# Side-chain swaps in a nanobody against a ParD-like antitoxin

The starting design is a 121-residue nanobody that lies across a mostly helical surface of its target, a ParD-like antitoxin from a type II toxin-antitoxin system of Gammaproteobacteria.

Target sequence: MASKPLRLDEELVDAASLVGKVKKRSAAKQIEYWAALGKNAKENPDLPIHFIEDVMEAEEERKQGLTSEYRFG

Starting nanobody: EVQLLESGGGLVQPGGSLRLSCAASGFTVSDFFMYWVRQAPGKGPEWVSTIRPFSGSTYYADSVKGRFTISRDNSKNTLYLQMNSLRAEDTAVYYCAKIVFSGPYGLKIYRGQGTLVTVSS

Predicted structure:
């Protein structure tokens, strides 16, 4: 996938790196997660934020499941 | 084309029951997060209940837990909201809605025109 370099605030990157270790994400992926969550929450103010998180997580799990190379019956 | 058509609203006394229906076309209901949202007169929208794609796991706002049940009938491609023990505070226009992802940064909601529920003595 294409990417573009971006200069970001060091404090943000450090925070994302710390949280990302716990969540098994790189700092870049953690920042992308927060950005997606913030944008989705702002655009959908009638949905609870924790529900938006659940939907985003479920969609990611679904995408990963569609690429499984082996399945046990 | 995606269409959602809500029905089953009406006037009911406190303590009564109604079942709302949402007939869907242009997509398969079980493939998407589907939810009910309501908007009381003069108030902002309030999320009510959600049903998860495939597994059909259900979630409810605290204000309706134990009284409302979301369900779907995949053979009819229809979403339902069974509302029991209705209260005046449940008076609102009820919308069914489909959650759609347009890329990771584009969670969007497609909803119908709504059906009015009035709970009054």
């Amino acid at each position: 996938m294409a990417s573009k370099p971006l200069r970001l605030d060091e404090e943000l990157v450090d925070a994302a790196s710390l949280v990302g270790k716990v969540k098994k994400r790189s700092a870049a992926k953690q920042i992308e997660y927060w950005a997606a969550l913030g944008k989705n929450a702002k655009e959908n103010p009638d949905l609870p934020i924790h529900f938006i998180e659940d939907v985003m997580e479920a969609e990611e799990e679904r995408k990963q499941g569609l690429t499984s190379e082996y399945r046990f019956g | 084309e995606v269409q959602l058509l809500e029905s089953g609203g009406g006037l009911v006394q406190p303590g009564g029951s109604l079942r709302l229906s949402c007939a869907a076309s242009g997509f398969t209901v079980s493939d998407f997060f589907m939810y009910w949202v309501r908007q009381a007169p003069g108030k902002g929208p309030e999320w009510v209940s959600t049903i998860r794609p495939f597994s059909g796991s259900t979630y409810y706002a605290d204000s309706v837990k134990g009284r409302f049940t979301i369900s779907r009938d995949n053979s009819k491609n229809t979403l339902y909201l069974q509302m029991n023990s209705l209260r005046a505070e449940d008076t609102a226009v009820y919308y069914c809605a489909k959650i759609v992802f347009s890329g990771p940064y584009g969670l969007k909601i497609y909803r119908g025109q709504g059906t009015l529920v009035t709970v009054s003595s």

Numbering runs sequentially along each chain, not by an antibody scheme. The nanobody's Phe33 (CDR1), Thr50 (CDR2) and Ile99 (CDR3) gather around target Phe51, while its Tyr35 and framework Trp47 cover target Leu47. Further along, CDR3 reaches target Ala36, Lys39 and Asn40.

All structures and binding changes here are computed predictions, not measurements. Each step alters the template, meaning the best design so far.

## Step 1: Phenylalanine 33 to tyrosine, phenylalanine 101 to isoleucine

Phe33 rests on target Phe51, Val55 and Ala58, and Phe101 on target Val55, Met56 and Glu59. Do these swaps make a better binder?

Result: No, probably a worse one, by prediction. The variant cannot be placed reliably, so contacts offer no explanation.

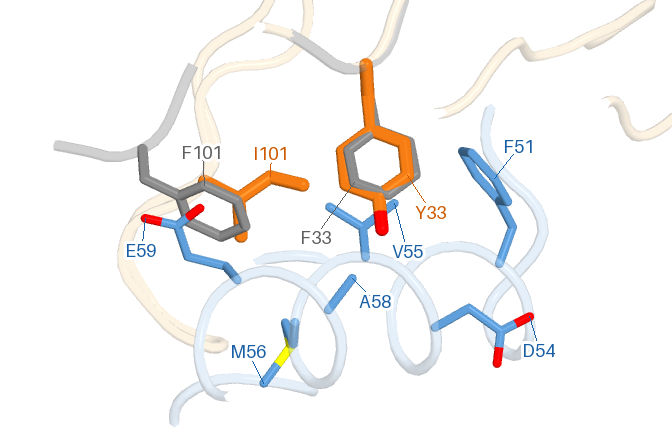
Phenylalanine 33 to tyrosine and phenylalanine 101 to isoleucine, overlaid on the template's pose near target Phe51 and Val55, with old side chains gray, new ones orange and target residues blue. Dashes in these pictures mark polar contacts in a single prediction; the description keeps to bonds found in a majority of the models.

## Step 2: Arginine 52 to isoleucine

Arg52 forms a salt bridge with target Glu61. Is an uncharged replacement a downgrade?

Result: No, essentially a lateral move in the model, and the template stays. The nanobody shifts and Ile52 meets target Tyr70 and Phe72, perhaps offsetting the lost bridge.

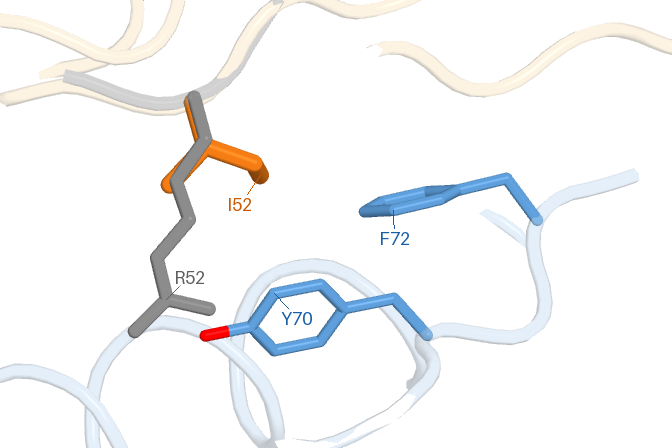
Arginine 52 to isoleucine near target Tyr70 and Phe72, with the template overlaid on the new pose.

## Step 3: Glycine 106 to glutamine

Gly106 only grazes target Lys39 and Asn40. If the template acquires glutamine here, which way does binding move?

Result: Upward, the model predicts, and the swap is kept. Gln106 hydrogen-bonds to target Lys39 and Glu43, and binder Leu107 reaches target Ile52. Replacing flexible glycine may steady the loop, whatever those bonds contribute.

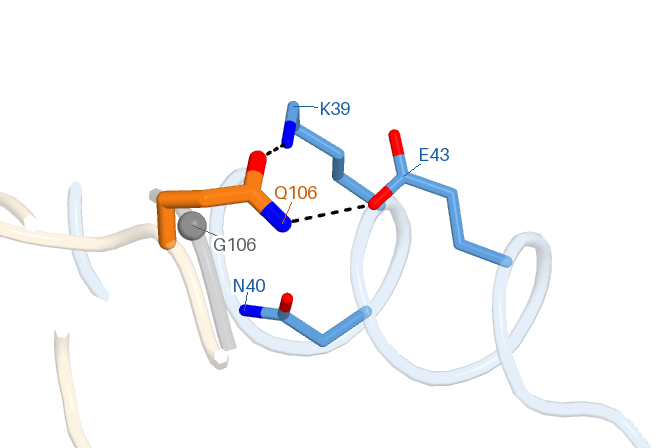
Glycine 106 to glutamine beside target Lys39, Asn40 and Glu43.

## Step 4: Glutamine 106 to arginine

Gln106 bonds to target Lys39 and Glu43. Does arginine make the nanobody stickier?

Result: No, it is predicted to be about equally sticky, so glutamine stays. Arg106 merely brushes target Lys39 and Asn40, suggesting that glutamine's hydrogen bonds are dispensable.

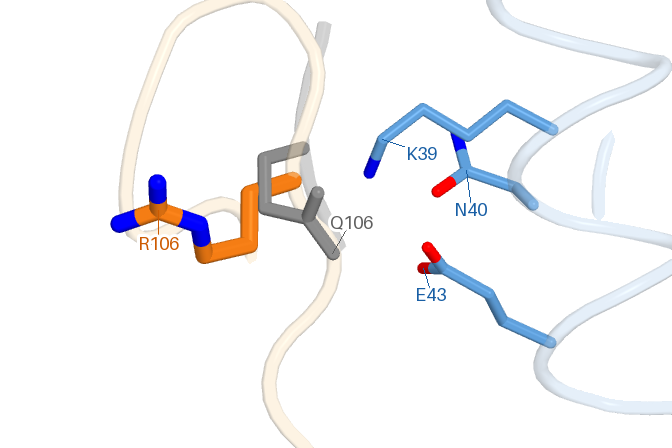
Glutamine 106 to arginine beside target Lys39, Asn40 and Glu43.

## Step 5: Arginine 52 to leucine, leucine 107 to isoleucine

In this template Arg52 pairs with target Asp54, while Leu107 lies against target Asn40 and Ile52. Do these swaps improve the binder?

Result: No, it is predicted to be far worse. Leu52 trades the salt bridge for contact with target Phe72, Ile107 loses target Ile52, and binder Phe33 leaves target Phe51. Either swap could be responsible.

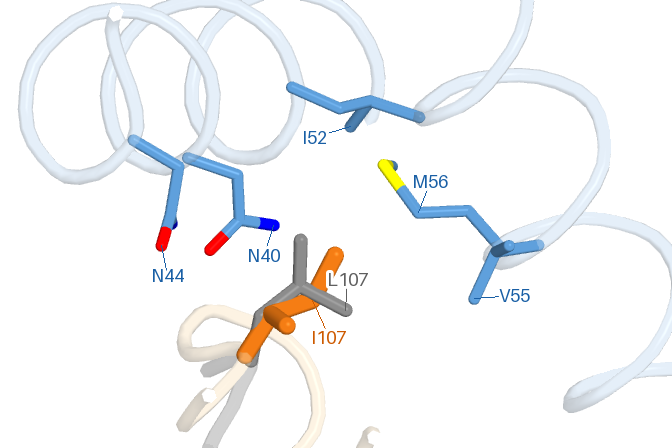
Leucine 107 to isoleucine near target Asn40 and Ile52.

## Step 6: Tyrosine 59 to isoleucine, phenylalanine 101 to leucine

Tyr59 skims target Asp54, and Phe101 covers target Val55, Met56 and Glu59. Should this variant count as a downgrade?

Result: No, a predicted upgrade, and both swaps join the template. Ile59 remains peripheral, and Leu101 keeps target Met56 and Glu59. The contacts do not explain the gain.

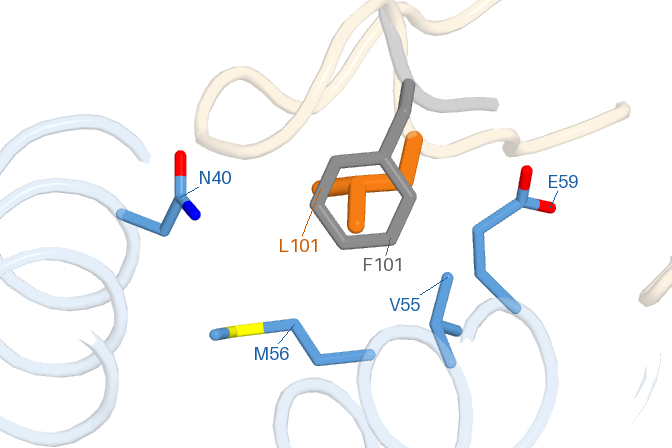
Phenylalanine 101 to leucine near target Val55, Met56 and Glu59.

## Step 7: Tyrosine 35 to isoleucine

Tyr35 spans target Leu47 and Phe51. With isoleucine there, where would binding go?

Result: Downward, by prediction. Ile35 keeps only target Phe51, and binder Gln106 loses its hydrogen bonds, though contacts appear at target Arg71 and Phe72. The shorter side chain probably cannot span the hydrophobic patch.

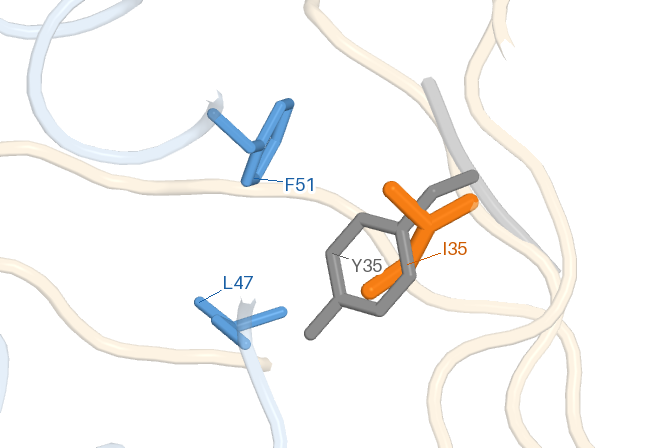
Tyrosine 35 to isoleucine beside target Leu47 and Phe51.

## Step 8: Arginine 52 to histidine, leucine 101 to valine, lysine 108 to glutamate

Arg52 pairs with target Asp54, Leu101 touches target Met56 and Glu59, and Lys108 has no consistent partner. Is this variant stickier?

Result: Yes, stickier in the model, and all three swaps carry forward. His52 both hydrogen-bonds to and leans on target Asp54, Val101 meets target Val55 and Glu59, and Glu108 stays unengaged. Compact side chains may fit these sites, but no swap earns the credit alone.

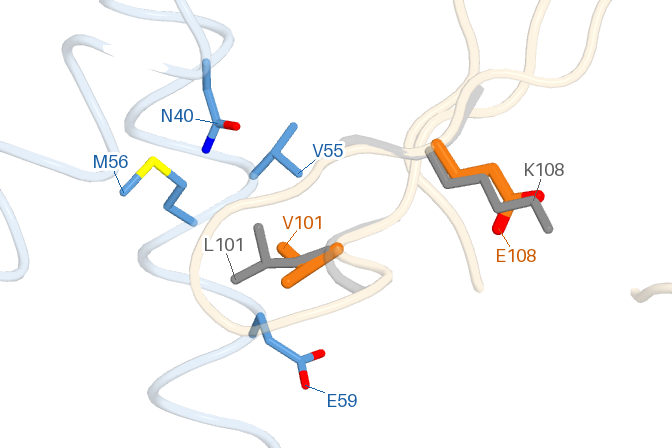
Leucine 101 to valine and lysine 108 to glutamate, with target Val55, Met56 and Glu59.

## Step 9: Tyrosine 105 to proline

Tyr105 lies on target Ala36 and Lys39, with a backbone hydrogen bond to the latter. Does proline make a better binder?

Result: No, a worse one, as modelled. Pro105 retains only target Ala36. Proline lacks both an aromatic ring and a backbone NH, and either absence may matter.

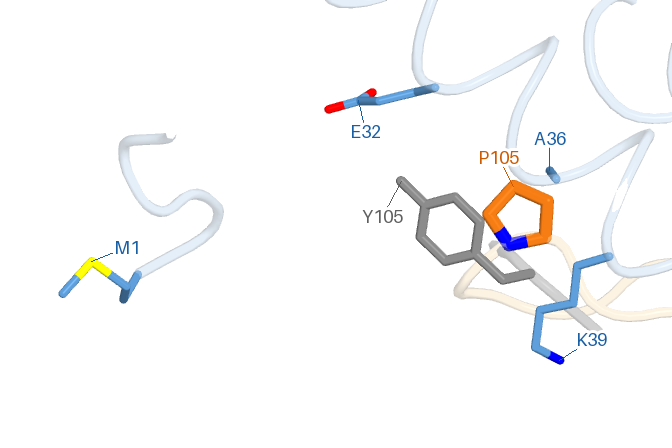
Tyrosine 105 to proline near target Ala36 and Lys39.

## Step 10: Phenylalanine 33 to asparagine

Phe33 nestles among target Phe51, Asp54, Val55 and Ala58. Is asparagine a downgrade?

Result: Yes, a large predicted downgrade. The nanobody shifts, Asn33 hydrogen-bonds to target Glu59 and the Ala58 backbone, and binder His52 loses target Asp54. Polar bonds apparently cannot replace the ring's hydrophobic packing.

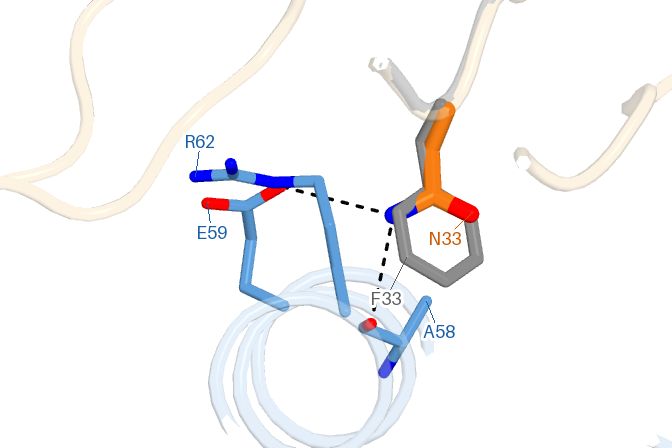
Phenylalanine 33 to asparagine near target Ala58 and Glu59, with the template overlaid on the new pose.

## Step 11: Tyrosine 35 to proline, tyrosine 105 to phenylalanine, isoleucine 109 to leucine

Tyr35 covers target Leu47 and Phe51, Tyr105 meets target Ala36 and Lys39, and Ile109 grazes target Asn44 and Leu47. Which way would these swaps move binding?

Result: Sharply downward, the model predicts. In a shifted pose, Pro35 loses target Leu47, although Leu109 picks it up and Phe105 keeps the backbone bond. Proline may distort its strand, but its effect is not isolated.

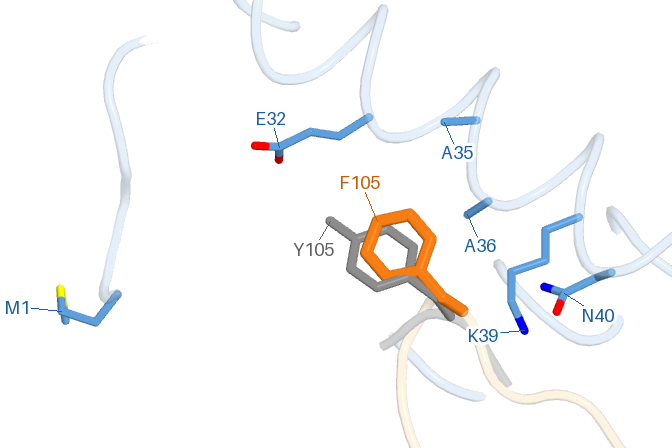
Tyrosine 105 to phenylalanine near target Ala35, Ala36 and Lys39.

## Step 12: Proline 104 to asparagine

Pro104 hardly reaches target Ala36. Does asparagine make the nanobody stickier?

Result: No, less sticky by prediction. Asn104 skims target Glu32, while binder Tyr105 exchanges target Lys39 for Tyr33 and Asn40. Proline probably helps by shaping the loop.

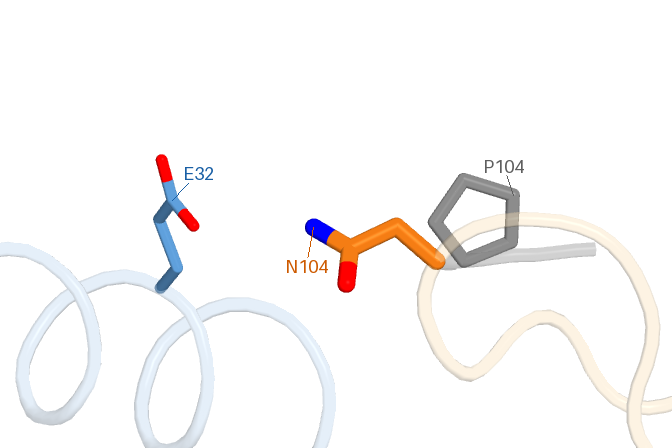
Proline 104 to asparagine near target Glu32.

## Step 13: Tyrosine 35 to isoleucine, proline 104 to valine

Tyr35 sits on target Leu47 and Phe51, and Pro104 brushes target Ala36. Does changing both improve the binder?

Result: No, it is computed to be far worse. Val104 contacts target Glu32, but Ile35 misses target Leu47 and the nanobody moves. The drop exceeds that for Ile35 alone, suggesting that losing proline adds a cost.

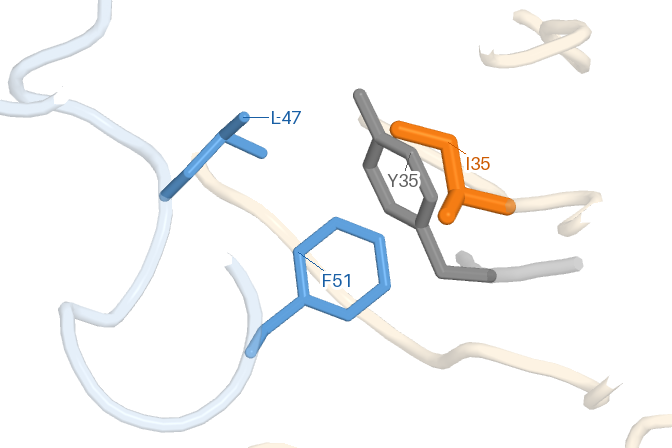
Tyrosine 35 to isoleucine beside target Leu47 and Phe51.

## Step 14: Phenylalanine 33 to asparagine, tyrosine 105 to leucine, glutamine 106 to proline

Phe33 occupies the patch around target Phe51, while Tyr105 and Gln106 both engage target Lys39. Is this combination a downgrade?

Result: Yes, a steep one in the model. Asn33 again turns to target Ala58 and Glu59 in a shifted pose, and Leu105 and Pro106 scarcely make contact. Asn33 alone is damaging enough to obscure the others' roles.

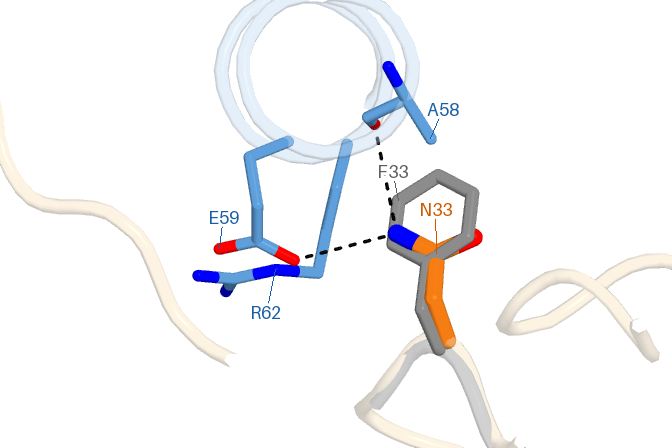
Phenylalanine 33 to asparagine near target Ala58, Glu59 and Arg62, with the template overlaid on the new pose.

## Step 15: Tyrosine 105 to lysine, leucine 107 to tyrosine

Tyr105 rests against target Ala36 and Lys39, and Leu107 against target Asn40 and Ile52. Where would these swaps take binding?

Result: Far downward, by prediction. No dependable pose emerges, so repulsion from target Lys39 and crowding by Tyr107 are only guesses.

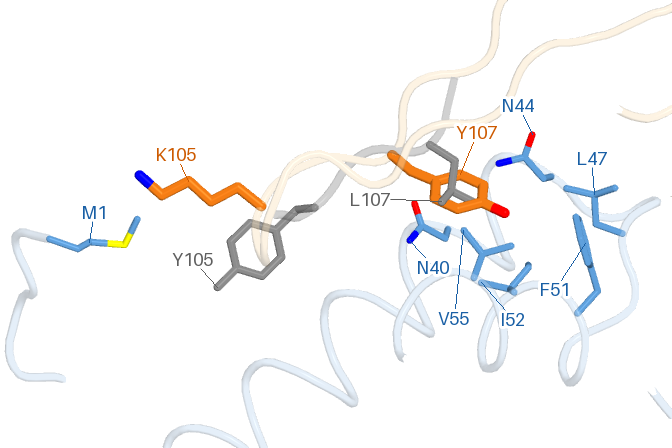
Tyrosine 105 to lysine and leucine 107 to tyrosine, with target Asn40 and Ile52.

## Step 16: Tyrosine 35 to methionine, isoleucine 99 to methionine

Both old residues touch target Phe51, and Tyr35 also reaches target Leu47. Are methionines stickier?

Result: No, much less sticky, as computed. Met99 adds target Val55, but Met35 loses target Leu47 and binder His52 loses target Asp54. Flexible chains may support this patch poorly.

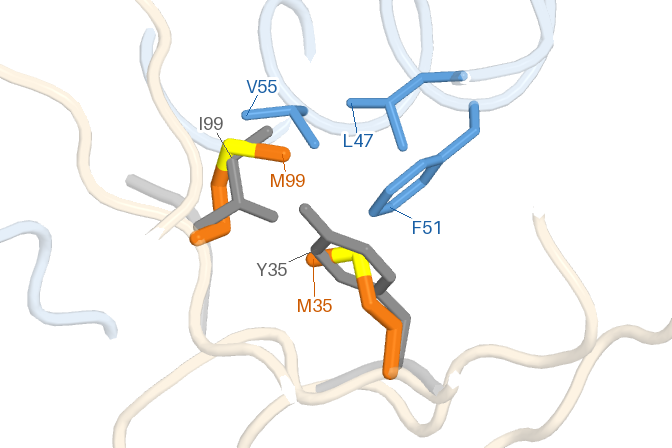
Tyrosine 35 to methionine and isoleucine 99 to methionine near target Leu47, Phe51 and Val55.

## Step 17: Histidine 52 to arginine, tyrosine 105 to histidine

His52 bonds to target Asp54, and Tyr105 covers target Ala36 and Lys39. Do these swaps make a better binder?

Result: No, a worse one is predicted. Arg52 restores the salt bridge to target Asp54, while His105 keeps target Ala36 but trades Lys39 for a backbone bond to Asn40. Lost packing at either site may be the cause.

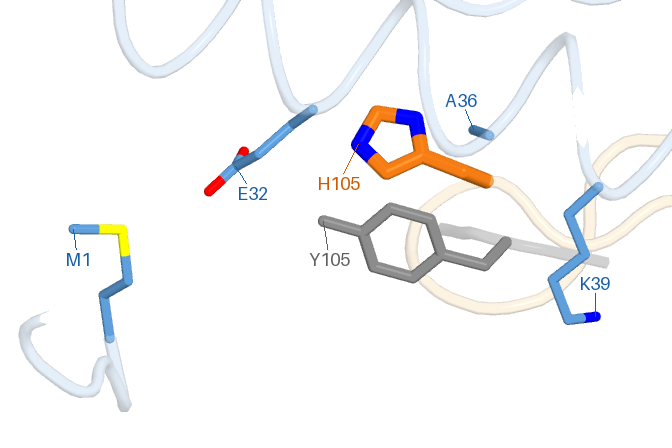
Tyrosine 105 to histidine near target Ala36 and Lys39.

## Step 18: Phenylalanine 33 to alanine, threonine 50 to phenylalanine, glutamine 106 to threonine

Phe33 and Thr50 share target Phe51, and Gln106 bonds to target Lys39. Should this variant count as a downgrade?

Result: Yes, a large predicted one. Phe50 meets target Phe51 and Asp54, and Thr106 keeps the hydrogen bond, but Ala33 only grazes target Val55. A ring at position 50 seemingly cannot substitute for one at 33.

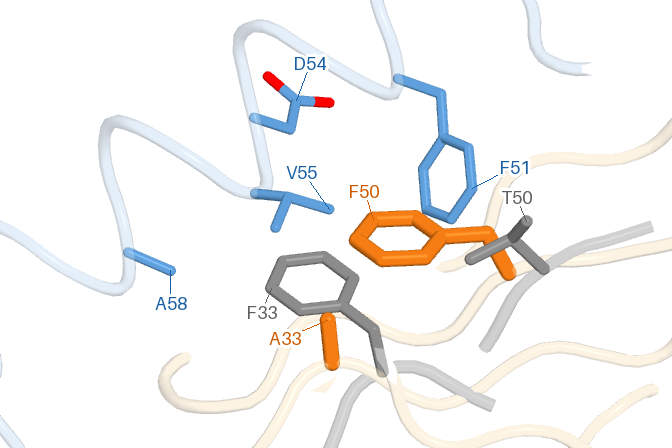
Phenylalanine 33 to alanine and threonine 50 to phenylalanine near target Phe51, Asp54, Val55 and Ala58.

## What this target wants

The best design is the template from step 8, which differs from the start by His52, Ile59, Val101, Gln106 and Glu108. Its predicted binding is far better, and its interface is modelled with confidence.

Best nanobody: EVQLLESGGGLVQPGGSLRLSCAASGFTVSDFFMYWVRQAPGKGPEWVSTIHPFSGSTIYADSVKGRFTISRDNSKNTLYLQMNSLRAEDTAVYYCAKIVVSGPYQLEIYRGQGTLVTVSS

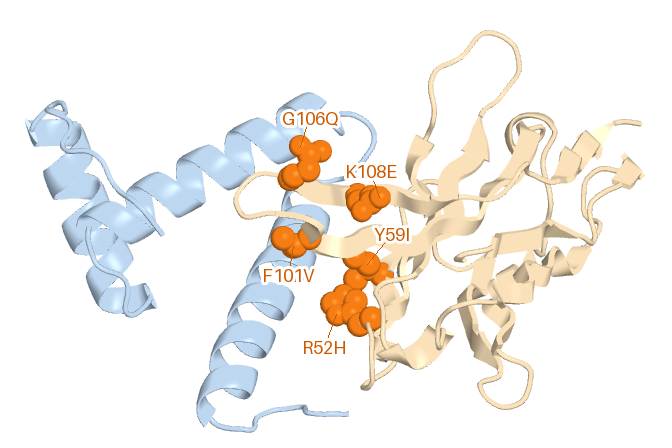
The whole complex, with the target pale blue, the nanobody pale orange and side chains that differ from the start as orange spheres.

The predictions favor aromatic cover for the target's hydrophobic patch, with binder Phe33 on target Phe51 and Val55, and binder Tyr35 spanning target Leu47 and Phe51. The nanobody's Trp47, Thr50 and Ile99 complete that cover. Alongside it, they favor His52 against target Asp54 and a compact Val101 against target Val55, though neither is tested alone.

Near target Ala36, Lys39 and Asn40, the favored CDR3 has rigid Pro104, aromatic Tyr105, glutamine or arginine rather than glycine at 106, and aliphatic Leu107 reaching target Ile52.

The predictions argue against small or polar residues at binder position 33, non-aromatic ones at 35, and replacing Pro104 or Tyr105. Above all, they discourage giving up well-seated ring packing for new hydrogen bonds.